User: The target is the OCT domain of the GTPase Obg from Ureaplasma parvum serovar 3, and the binder is a nanobody.

Target sequence: KSKELDKTIEIIKVDDHIFEVFGEYLKYWAHRIPLKTQDNLIRFNQKLQSINFNQQLLQAGAVAGDSIKIYDITLEFEE

Starting nanobody: EVQLVESGGGVVQPGGSLRLSCAASGFTLDTNAVYWYRQAAGIERELIASIFPWVFQMYVDSVKGRFTISRDNSENTMYLQMNSLRAEDTGLYYCAAKELDGPYVHGGLTYWGQGTLVTVSS

Co-folded model of the target and the binder:
């Protein structure tokens, strides 16, 4: 049985309206899913939902429009 | 019948602003991925912005900071606010939508509008 990637994340508020997110699972997928097609955006969304991304960002104090940095990917938080 | 209708295109000077609208019928935008594409003459359509409800919005680097995608669920309408327009932004702008859940979530079910023309004249 293969060991699954650790899905835990660390969320750090690095400036007003800017958060960085770290974690083995998201690092793995951020490097492998280029966000240039509908299918890949859907794939990445599925990874984010699998870790309750929205809920964890809300608990960290994120509001709609805040910038969320996941390694080389930058997204805006949607609430 | 699902229909997406873009509006708001026109002719503007560099540095100007336009607000594009995409009104949906027969399809609900609030639980589905929504996209803006643009197409310059002789080039394939380019994804420029997307919104995944309750998760994220994404922009390509060439429009980041100048364009804002948004939606109004009560009007079943998506918007693209375009500021600081440049000649390179000239093109036909399309909205697109794809179902994220439901009995017919297939990889090929993307709905497209007819496009609205944006011309940034020097």

Where does the nanobody sit?

Expert: It covers a helical surface that includes target Q38, L41, I42, N45 and L48, along with the strand from T74 to F77 and the acidic tail, E78 and E79. Every structure and binding effect described here is a computational prediction, not a measurement. Numbering is sequential along each chain and follows no antibody scheme.

User: Suppose F52Y, F56P and K98R are introduced into the binder. What happens to its binding?

Expert: It likely weakens greatly, so the start remains the parent sequence. Originally, binder F52 and F56 in CDR2 rest against target L41 and N45, while K98 in CDR3 forms a salt bridge with target D39. The variant cannot be placed reliably. Proline may distort CDR2, but the mutations cannot be judged separately.

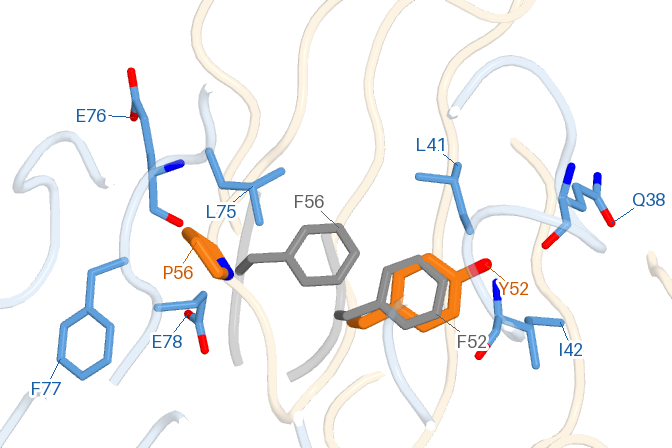
F56P and F52Y overlaid on the parent's pose near target L41, I42 and L75, with old side chains gray, new ones orange and target residues blue. The close-ups each come from a single predicted structure, whose polar contacts are dashed; a bond that most other predictions lack is treated as absent in the text.

User: Following F56I, Y59K and A96E, how does the variant compare with the parent sequence?

Expert: It is predicted to bind far worse and is dropped. In the parent, binder F56 nestles among target L41, N45, L48 and L75, Y59 lies against target E76, and A96 grazes target Q38. No trustworthy arrangement emerges for the variant, so the cause is uncertain.

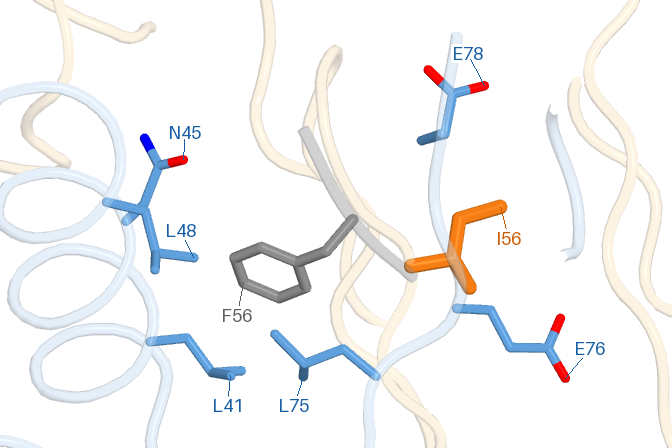
F56I superimposed on the parent's pose, with target L41, N45, L48 and L75.

User: Does Q57A increase binding, decrease it or leave it unchanged?

Expert: Predicted binding increases, and Q57A is carried forward. Alanine keeps the backbone hydrogen bond to target E76 but gives up glutamine's contact with E78. Binder W54 also loses its bond to target E78, and M58 its contact with target L41. These losses do not explain the gain.

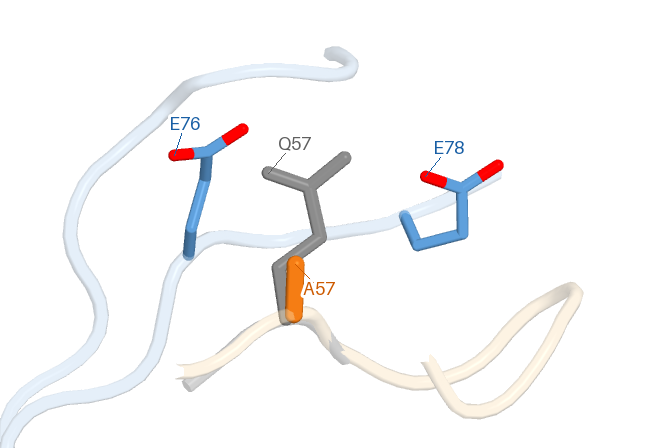
Q57A beside target E76 and E78.

User: Suppose M58Y is added. What happens?

Expert: Binding likely improves, and M58Y joins the parent sequence. Methionine touches target L35 and L75, whereas tyrosine also reaches L41. Its broad ring probably covers this leucine patch more fully.

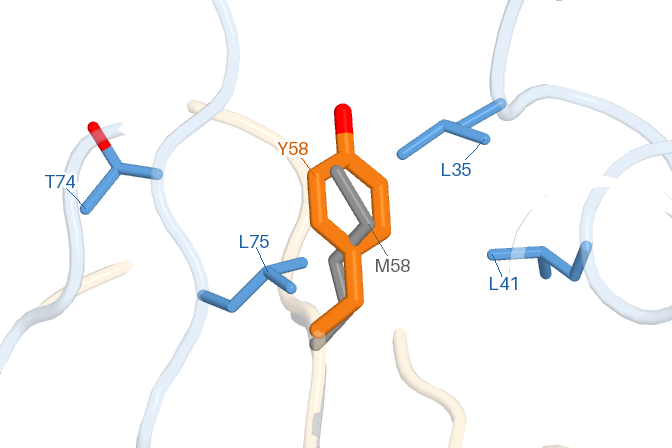
M58Y with target L35, L41 and L75.

User: How does the binder compare after Y35G, I51N and L100F?

Expert: It is expected to bind worse, so none is kept. In CDR1, binder Y35 lies against target Q38 and L41, while glycine only brushes Q38. Binder N51 replaces packing against target E78 with a hydrogen bond, and F100 meets target I42 as leucine does. Binder W54 also loses its contacts with target N54 and E79. The missing ring may matter, but this variant does not isolate it.

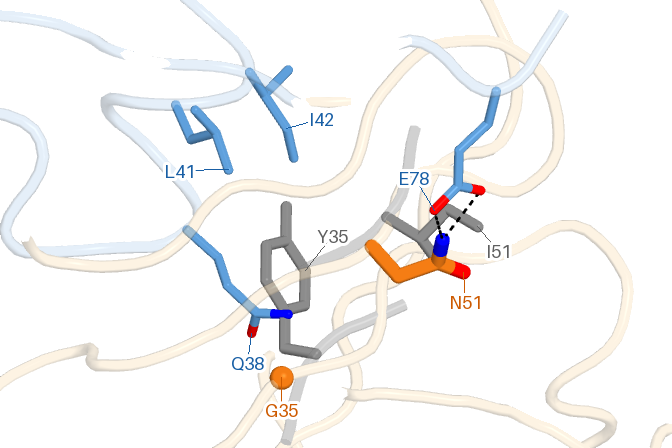
Y35G and I51N with target Q38, L41 and E78.

User: How would you classify the effect of F56L?

Expert: As a large decrease in predicted binding, so F56 stays. Leucine keeps target L75 but leaves L41, N45 and L48 for F53 and F77, while binder W54 shifts toward target N45 and Q49. Hydrophobicity alone seems insufficient: the flat phenyl ring may be needed to span helix and strand.

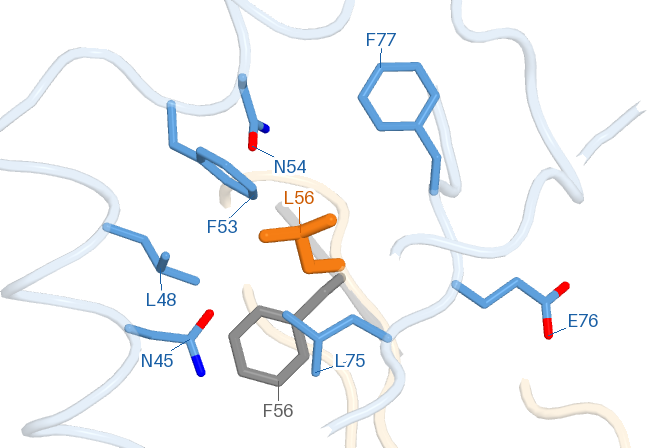
F56L among target L48, F53, L75 and F77.

User: What if V55N is introduced?

Expert: Binding probably weakens sharply, and valine is retained. Asparagine preserves the backbone pairing with target E78, adds a hydrogen bond to that backbone and touches E78 and E79. However, binder F56 slips from target L41 and N45 toward F53. The new polar contacts may come at the cost of seating that ring.

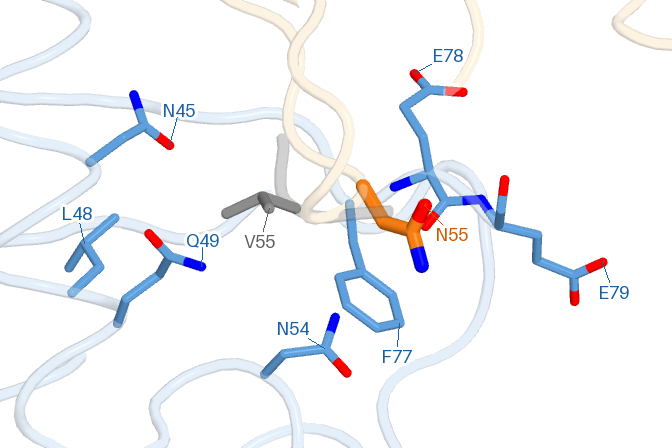
V55N near target L48, E78 and E79.

User: Following W54R, how does the variant compare with the parent sequence?

Expert: It is predicted to bind better and becomes the parent. Like tryptophan, arginine hydrogen-bonds through its backbone to target N54 and lies against target E79. The contacts are unchanged, but a positive charge plausibly suits the acidic tail, although no salt bridge appears.

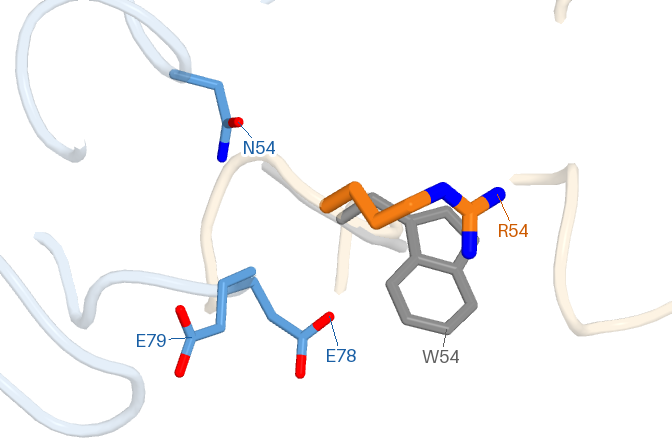
W54R with target N54, E78 and E79.

User: Is binding increased, decreased or unchanged by F56H?

Expert: Greatly decreased, in the prediction, so the mutation is discarded. Phenylalanine sits among target L41, N45, L48 and L75, while the histidine variant finds no dependable placement. Histidine is aromatic but smaller and more polar, which probably suits these leucines poorly.

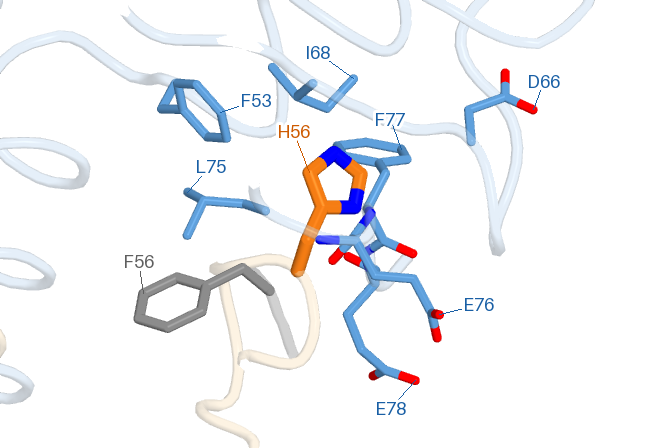
F56H overlaid on the parent's pose, with target F53, L75 and F77.

User: Suppose F52M, V105L and T110S go in together. What happens?

Expert: Binding likely improves, and all three are carried forward. Binder M52 keeps phenylalanine's contacts with target L41, I42 and N45, and S110 keeps threonine's hydrogen bond to target Q38. Binder position 105, previously without a stable partner, now bonds through its backbone to target Q46. Binder A33 also meets target I42, and Y35 bonds to the backbone of target Q38. No single mutation can take the credit.

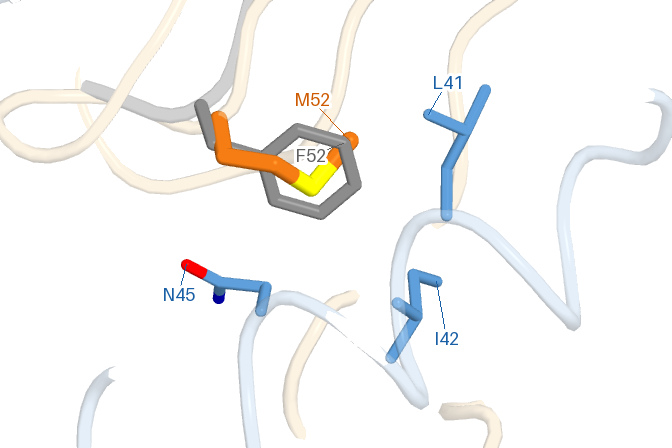
F52M against target L41, I42 and N45.

User: How does M52D compare with that parent sequence?

Expert: It is expected to bind far worse, so methionine stays. Methionine covers target L41, I42 and N45, but the variant has no reliable bound structure. Burying a short, charged side chain against this largely nonpolar surface is probably costly.

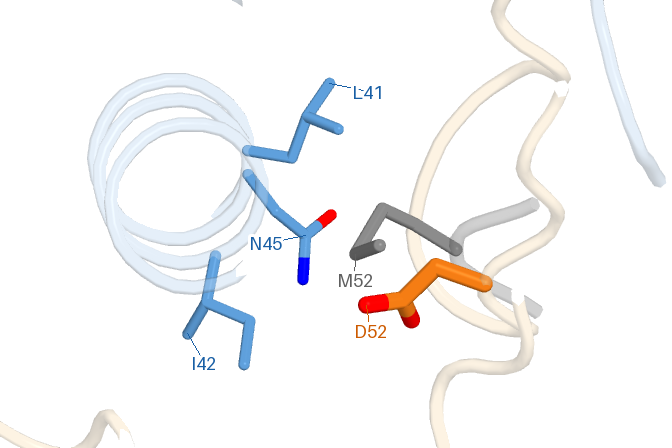
M52D superimposed on the parent's pose beside target L41, I42 and N45.

User: How would you classify Y35F?

Expert: Predicted binding is essentially unchanged, and the parent keeps tyrosine. Phenylalanine loses the hydrogen bond to the backbone of target Q38 but still rests against Q38 and L41, suggesting that the hydroxyl contributes little.

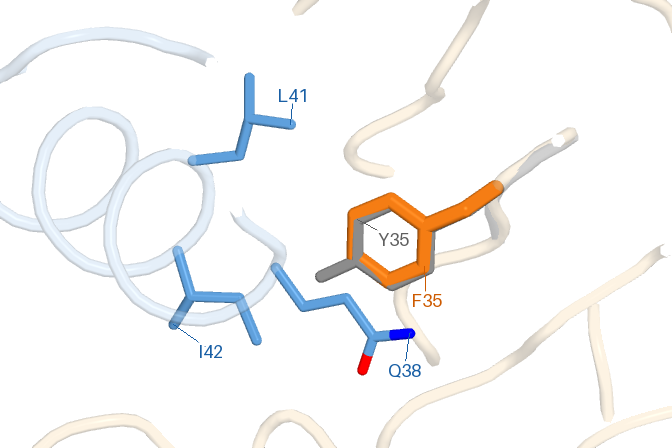
Y35F with target Q38, L41 and I42.

User: What happens if S50M is introduced?

Expert: Binding probably weakens greatly, so serine remains. Serine only skims target L41. Methionine presses against it, but binder L47 and M52 lose their own contacts there, and A33 parts from target I42. The longer side chain appears to crowd out its neighbors.

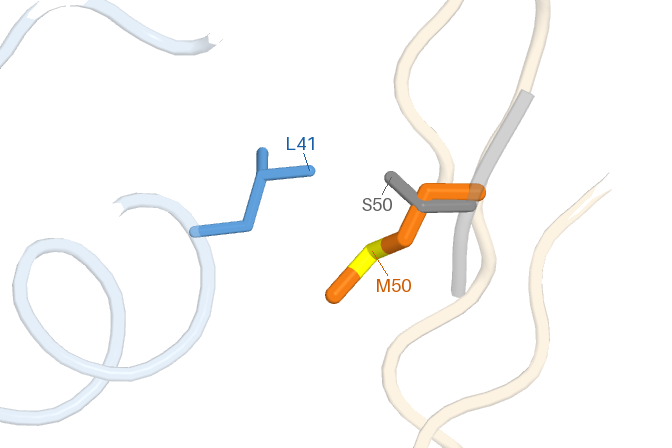
S50M beside target L41.

User: Following Y35L, how does the binder compare?

Expert: It is predicted to bind worse, leaving the parent sequence unchanged. Leucine still touches target Q38 but loses the hydrogen bond and the contact with target L41. The salt bridge from binder K98 to target D39 also disappears. Since phenylalanine is tolerated here, the ring's reach probably matters more than the hydrogen bond.

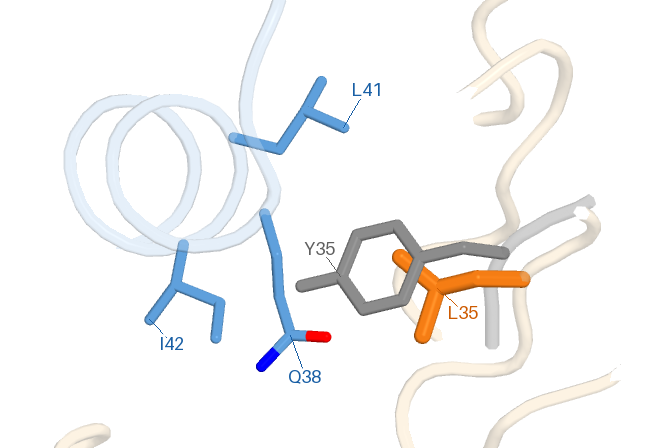
Y35L near target Q38, L41 and I42.

User: Does S110F increase binding, decrease it or leave it unchanged?

Expert: Computed binding decreases steeply, and serine is kept. Phenylalanine leans on target Q38 but cannot replace serine's hydrogen bond to it. Binder Y35 loses its bond to that residue's backbone, while A33 and L47 separate from target I42 and L41, respectively. This spot seems to suit a small hydroxyl-bearing side chain.

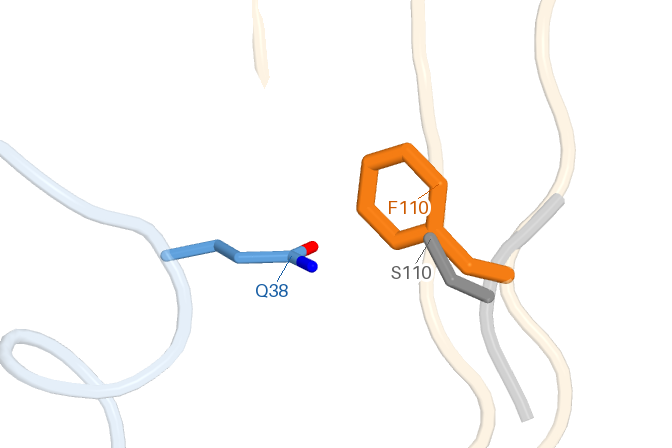
S110F beside target Q38.

User: Suppose V55D is introduced. What happens?

Expert: Binding likely becomes much weaker, and the mutation is dropped. In this parent, valine touches target L48 and pairs with the backbone of E78. The variant cannot be positioned with confidence. As with asparagine, a polar group may fit poorly here, and the acidic tail could also repel aspartate.

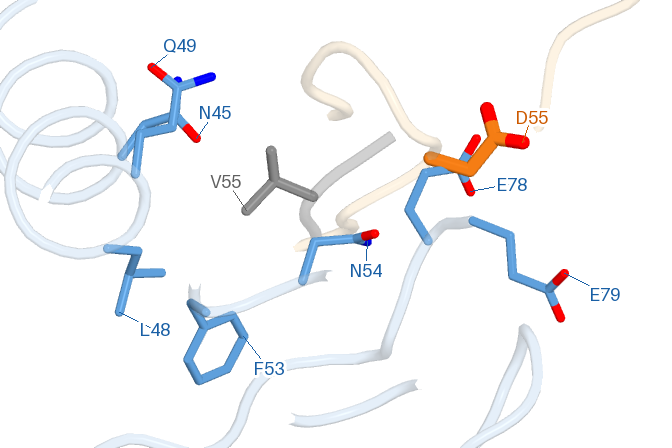
V55D overlaid on the parent's pose near target L48, E78 and E79.

User: Which design is best overall?

Expert: The one carrying F52M, W54R, Q57A, M58Y, V105L and T110S. It is predicted to bind far better than the start, with a confidently modelled interface.

Final sequence: EVQLVESGGGVVQPGGSLRLSCAASGFTLDTNAVYWYRQAAGIERELIASIMPRVFAYYVDSVKGRFTISRDNSENTMYLQMNSLRAEDTGLYYCAAKELDGPYLHGGLSYWGQGTLVTVSS

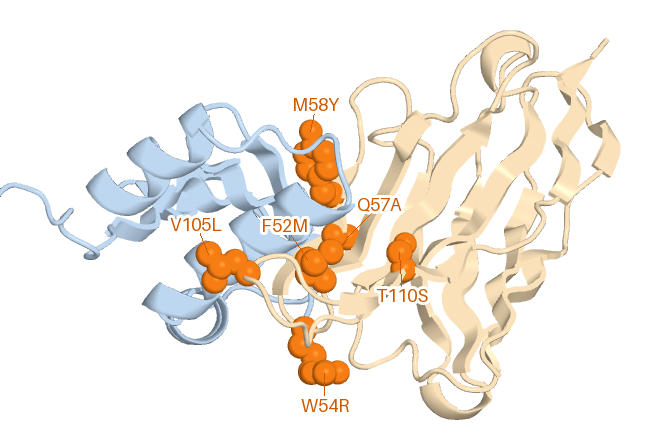
The final complex, with the target pale blue, the binder pale orange and side chains that differ from the start as orange spheres.

User: What does this target want from a binder?

Expert: The predictions favor a CDR2 that pairs its backbone with target E76 and E78, through binder positions 57 and 55, while covering the hydrophobic surface between helix and strand. In the binder, that means phenylalanine at 56, tyrosine at 58, valine at 55 and a nonpolar side chain such as methionine at 52. Alanine is preferred to glutamine at 57.

Around target Q38, they favor an aromatic ring at binder 35 and serine or threonine at 110. Positive charges face the acidic edges: arginine is favored at binder 54, while binder R71 and K98 form salt bridges with target E78 and D39, respectively, though neither is varied alone.

They disfavor replacing binder F56, putting polar residues at 55 or aspartate at 52, removing the ring at 35, and adding bulk at 50 or 110. A new contact is unlikely to help if making it unseats the neighboring side chains.